# Minibinder replacements against an RNA 2',3'-cyclic phosphodiesterase

Target, an RNA 2',3'-cyclic phosphodiesterase from Alphaproteobacteria: MFRLFVGIPFPVSVQASLEGLCHGVPGVRWVQPHSFHMTLRFIGEVDEDVAEDLDAALAGIHAPRFMMALSGVGCFDKRNKVKALWAGADKSSPLMHLFGKVESAVVRAGMPPEPRKFKPHVTLARSRNLSLEQAAPFLESRSQYLSEAFEVSRFTLFRSHLSREGAFYEPLAEYPLT

Starting minibinder, 76 residues: SFDPIKVLKKYGIKTKEELLDFYDFTLYMDMPIDSPGNVENILEKLRKMTYEEIARKLASQMTPELFYVIIEDYSQ

The site lay across the target's strands and neighbouring loops. It included basic residues (Arg3, Arg29, Lys83, Arg116, Arg126, Arg128, Arg164), polar ones (Thr39, His121, Thr123), hydrophobic ones (Phe42, Phe76, Leu162) and the acidic Glu45 and Glu114. All structures and outcomes here were computed, and none was measured.

Each round made one replacement in the working design, the best sequence up to that point. At first this was the starting design, which had no reliable predicted placement on the target.

## 1. Y74I

Y74I, in the binder's fifth helix, came out behind the starting design in the prediction. Neither the aromatic tyrosine nor the smaller, branched isoleucine gave a dependable pose, so contacts could not explain the difference.

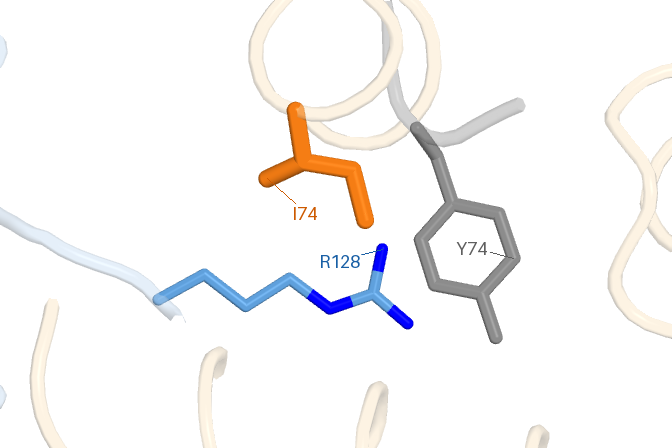
Y74I near target Arg128, with the old side chain in gray, the new one in orange and target residues in blue. The close-ups each come from a single predicted structure, whose polar contacts are dashed; the text follows the consensus of the predictions, so the two can differ.

## 2. D30Y

With D30Y, in the second helix, the prediction put the binder ahead. It now took a defined position, with Tyr30 brushing target Arg29, Leu162, Ser163, Arg164, Gly166 and Ala167. These contacts were so light that removing the aspartate may have mattered as much as adding the ring. D30Y entered the working design.

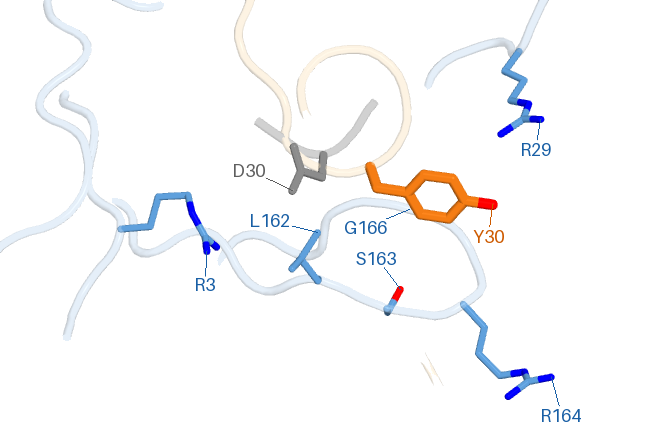
D30Y among target Arg3, Arg29, Leu162, Ser163, Arg164 and Gly166.

## 3. M62F

The loop replacement M62F finished about level with the working design. Met62 had only grazed target Leu162, whereas the phenylalanine rested against it. Binder Asp34 also gained a salt bridge to target Arg126, and binder Leu66 settled against target Arg164. The extra contact brought no clear predicted benefit, and Met62 stayed.

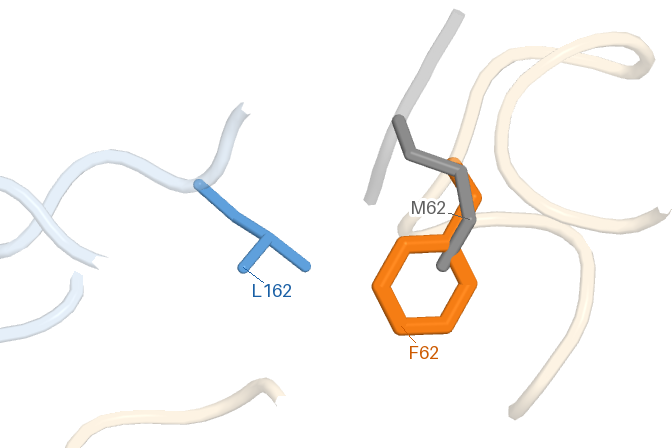
M62F beside target Leu162.

## 4. Y28E

Y28E, in the second helix, fell behind in the prediction. Tyr28 had lain against target Lys83 and made a backbone hydrogen bond to target Arg126. Glutamate formed a salt bridge with Lys83, but the hydrogen bond disappeared and binder Asp24 lost its own bridge to that lysine. Target Arg128 gained a bridge to binder Asp21 while losing its contacts with binder Tyr74. The new charge seemed to reshuffle partners at the expense of existing interactions, and it was dropped.

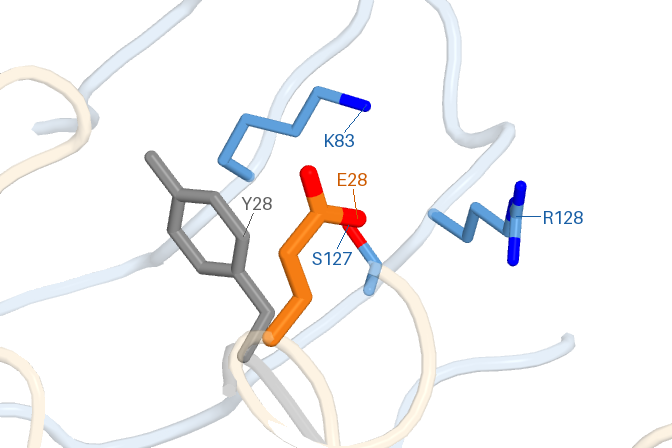
Y28E with target Lys83, Ser127 and Arg128.

## 5. E65D

Shortening an acid in the fifth helix, E65D, left the prediction essentially unchanged. Both side chains only skimmed target Arg164. Elsewhere, binder Pro32 met target Arg126, and binder Asp34 gained a salt bridge to that arginine and a hydrogen bond to target His37. The working design kept Glu65.

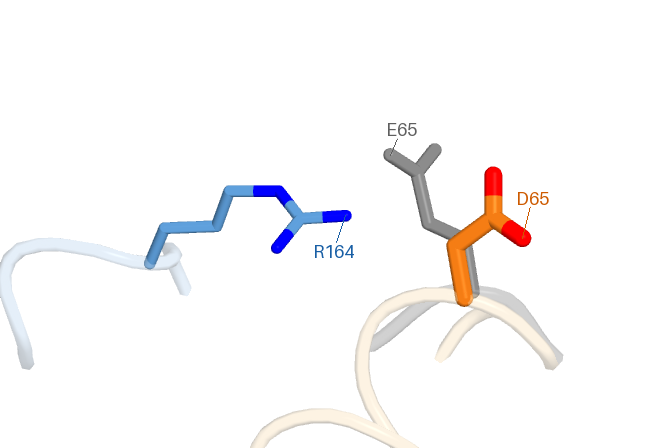
E65D next to target Arg164.

## 6. E65R

Reversing the same charge with E65R came out behind. Where glutamate had made glancing contact with target Arg164, arginine put a positive charge close to it. Repulsion was the likely cost, and a new hydrogen bond from binder Asp34 to target His37 did not make up for it.

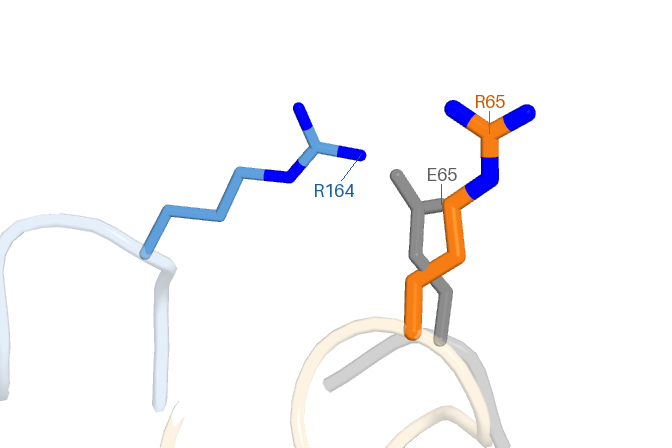
E65R next to target Arg164.

## 7. P32G

P32G, in the loop after the second helix, moved the design ahead in the prediction. Proline had sat against target Ser160, Ala167 and Tyr169, while glycine made a backbone hydrogen bond to target Arg126. Binder Tyr30 gained a main-chain hydrogen bond with Ala167. Binder Asp34 formed a salt bridge to Arg126, giving up contact with target Thr39 and a backbone hydrogen bond to target His121.

Glycine frees the backbone from proline's ring, which plausibly let the loop fit better. The Asp34 bridge alone was an unlikely explanation, having appeared without benefit in rounds 3 and 5. The working design now carried D30Y and P32G.

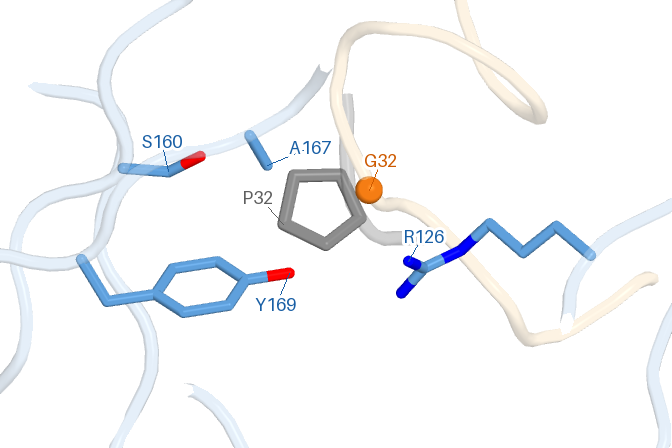
P32G with target Arg126, Ser160, Ala167 and Tyr169.

## 8. Y74D

The prediction placed Y74D behind the new working design. Tyr74 had leaned on target Arg128 and made a backbone hydrogen bond to it. Aspartate kept that bond and exchanged the packing for a salt bridge, while binder Asn41 gained a hydrogen bond to target Arg116. A broad ring may suit this arginine better than a short acid, consistent with isoleucine also trailing tyrosine in round 1.

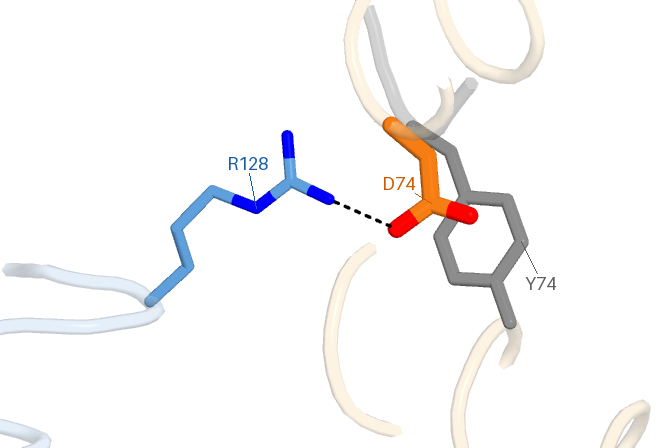
Y74D beside target Arg128.

## 9. M62T

M62T came out roughly even and was not adopted. In this working design Met62 rested against target Leu162, which the shorter threonine scarcely reached. Binder Gln61 switched its hydrogen bond from target Arg3 to target Glu45. Together with M62F, this suggested that close packing at position 62 mattered little.

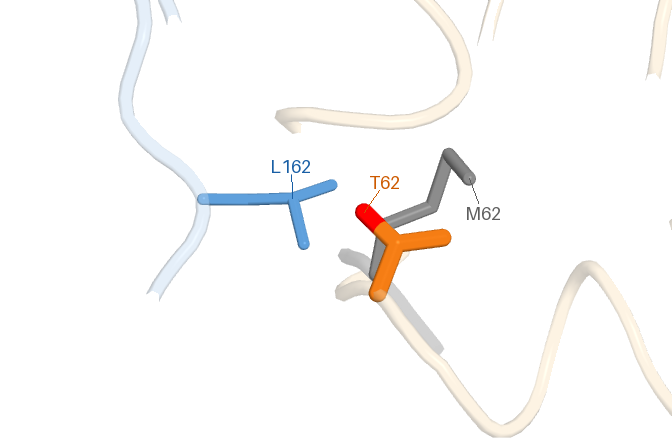
M62T beside target Leu162.

## 10. Y30D

Restoring the original aspartate with Y30D left the design far behind in the prediction. Tyr30's main-chain hydrogen bond with target Ala167 vanished. Asp30 instead lay against target Arg3, forming a salt bridge with it and a hydrogen bond to target Ser160. Meanwhile, binder Met29 came away from target Arg126 and Ser127, and binder Met31 from Arg3.

The aspartate apparently found partners at the price of dislodging both flanking methionines. As in round 2, tyrosine was favored, and it stayed.

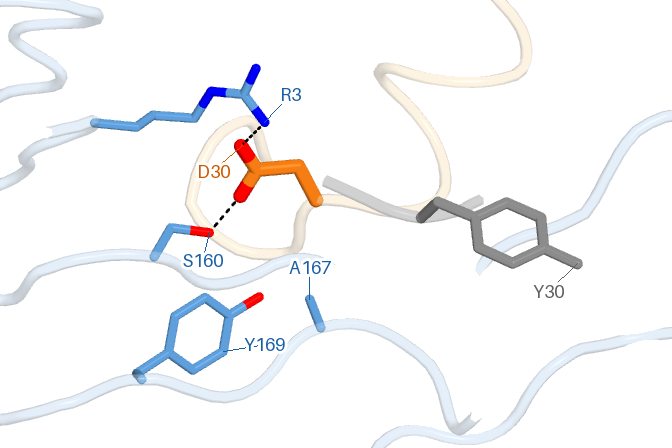
Y30D, with the old binder laid onto the new pose, among target Arg3, Ser160, Ala167 and Tyr169.

## 11. D73P

D73P, in the fifth helix, came out behind by a wide margin. Asp73 had formed a salt bridge with target Arg29, whereas proline merely brushed target Arg128. Binder Tyr30 took up packing and hydrogen bonding with Arg29, and binder Asp34 lost its bridge to target Arg126. Proline both removes the charge and tends to disrupt helices, and this round could not separate those possible causes. Asp73 was retained.

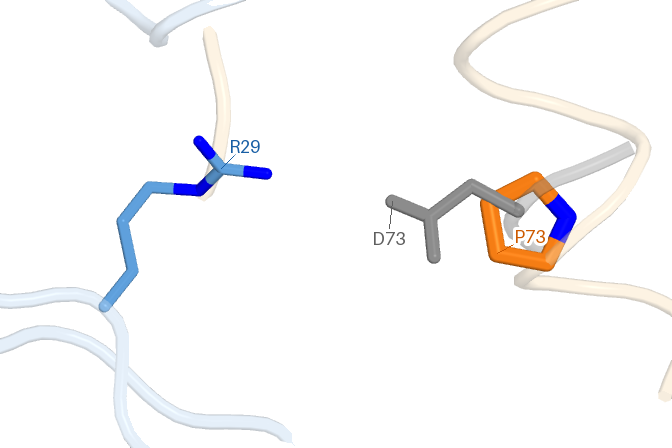
D73P near target Arg29.

## 12. N38M

N38M, in the third helix, made no appreciable difference to the prediction. Asn38 had touched target Phe42 and hydrogen-bonded to target Arg116, and methionine kept only the Phe42 contact. Its greater hydrophobicity may have offset the lost bond. The working design was unchanged.

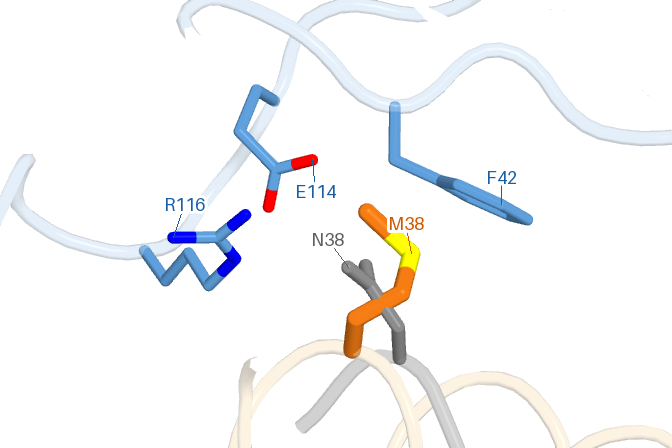
N38M with target Phe42, Glu114 and Arg116.

## 13. D34M

With D34M, in the loop after the second helix, the binder dropped behind. Asp34 had nestled against target Thr123, hydrogen-bonding to it and forming a salt bridge with target Arg126. Methionine touched both residues but made neither polar interaction, and binder Gly32 lost its backbone hydrogen bond to Arg126. Simply filling this polar space appeared insufficient.

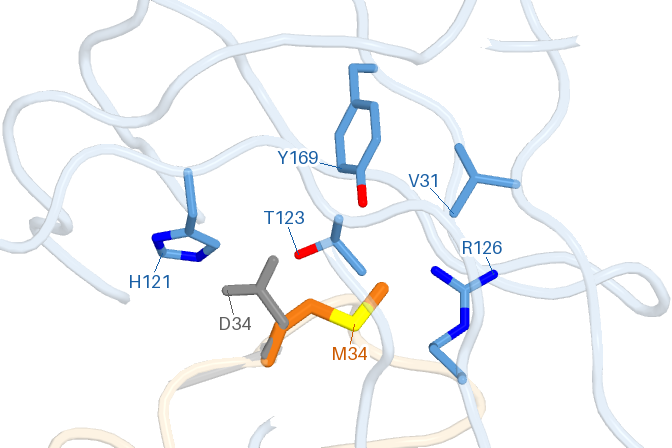
D34M among target Val31, His121, Thr123, Arg126 and Tyr169.

## 14. D34H

D34H trailed the working design in the prediction. Histidine stayed against target Thr123 without hydrogen-bonding to it, and made a hydrogen bond to target Arg126 in place of the salt bridge. Since both a hydrophobic and a polar substitute fell short, the small, charged carboxylate was probably what suited this spot. Asp34 remained.

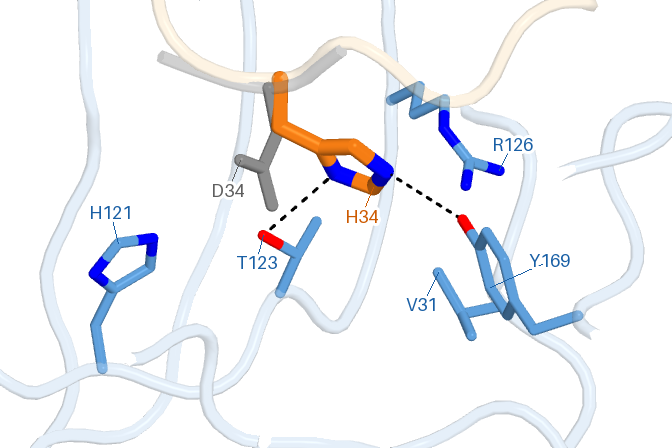
D34H among target Val31, His121, Thr123, Arg126 and Tyr169.

## 15. Q76K

At the binder's C-terminus, Q76K ended about level. Glutamine had only marginal contact with target Arg128, and lysine found no lasting partner. The position seemed too peripheral to matter much, and Gln76 was kept.

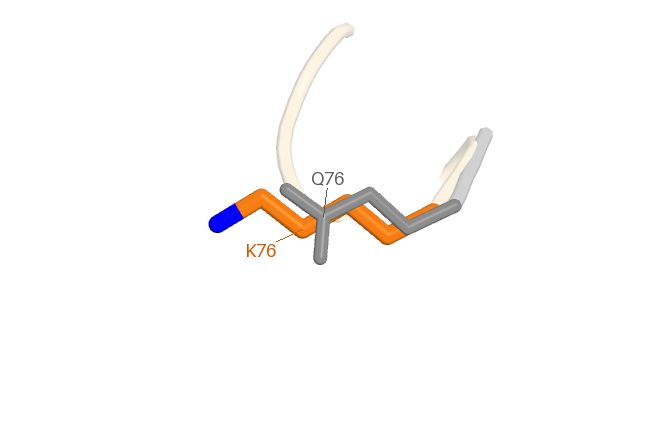
Q76K, with no target residue close enough to be drawn.

## 16. N38D

N38D came out ahead in the prediction. Aspartate, nearly the same shape as asparagine, preserved the contact with target Phe42 and turned the hydrogen bond to target Arg116 into a salt bridge. That attraction presumably outweighed the nearby negative charge of target Glu114. Neutral methionine had only drawn level here, which also pointed to charge as the source of the gain. N38D was carried forward.

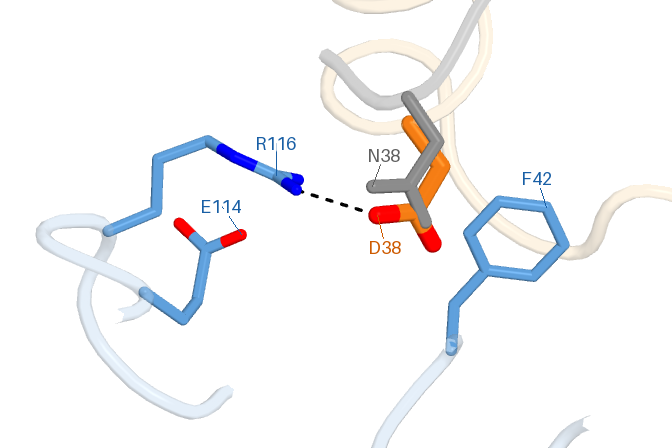
N38D with target Phe42, Glu114 and Arg116.

## The final design and what the target favors

The best design combined D30Y, P32G and N38D: SFDPIKVLKKYGIKTKEELLDFYDFTLYMYMGIDSPGDVENILEKLRKMTYEEIARKLASQMTPELFYVIIEDYSQ

It came out far ahead of the starting design, with a confidently predicted interface.

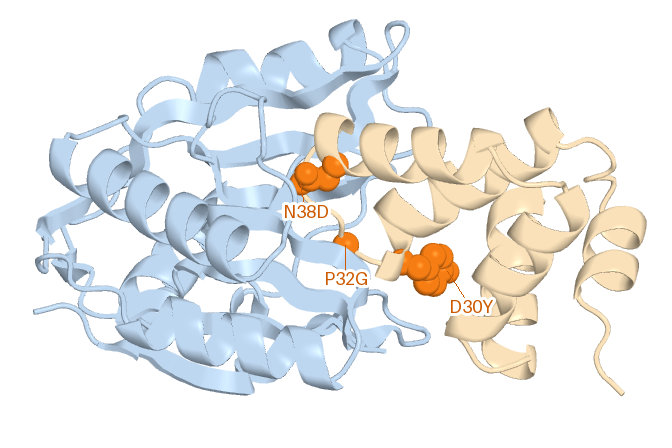
The whole final complex, with the target in pale blue, the binder in pale orange and the side chains that differ from the start as orange spheres.

The predictions favored an interface centred on the binder's second helix and the following loop. Tyrosine at 30 made a main-chain bond with target Ala167, flanked by Met29 against target Arg29, Arg126 and Ser127, and Met31 against target Arg3 and Leu162. A flexible glycine at 32 was preferred to proline, making backbone bonds to target Arg126 and Tyr169.

Aspartates were favored at binder position 34 for target Thr123 and Arg126, at 38 for target Arg116, and, judging only against proline, at 73 for target Arg29. Tyrosines were preferred at 28 and 74, against target Lys83 and Arg128. Further modelled salt bridges joined binder Asp24, Glu40 and Lys57 to target Lys83, Lys78 and Glu45, respectively, though these positions were never varied. Binder positions 62 and 76 tolerated the replacements tried, and 65 accepted either acid.

The predictions disfavored a positive charge at binder position 65, proline at 73 and loss of the carboxylate at 34. They also disfavored acids at 28, 30 and 74, even though each made a salt bridge. On this arginine-rich surface, an added negative charge was favored only where it preserved the packing already in place.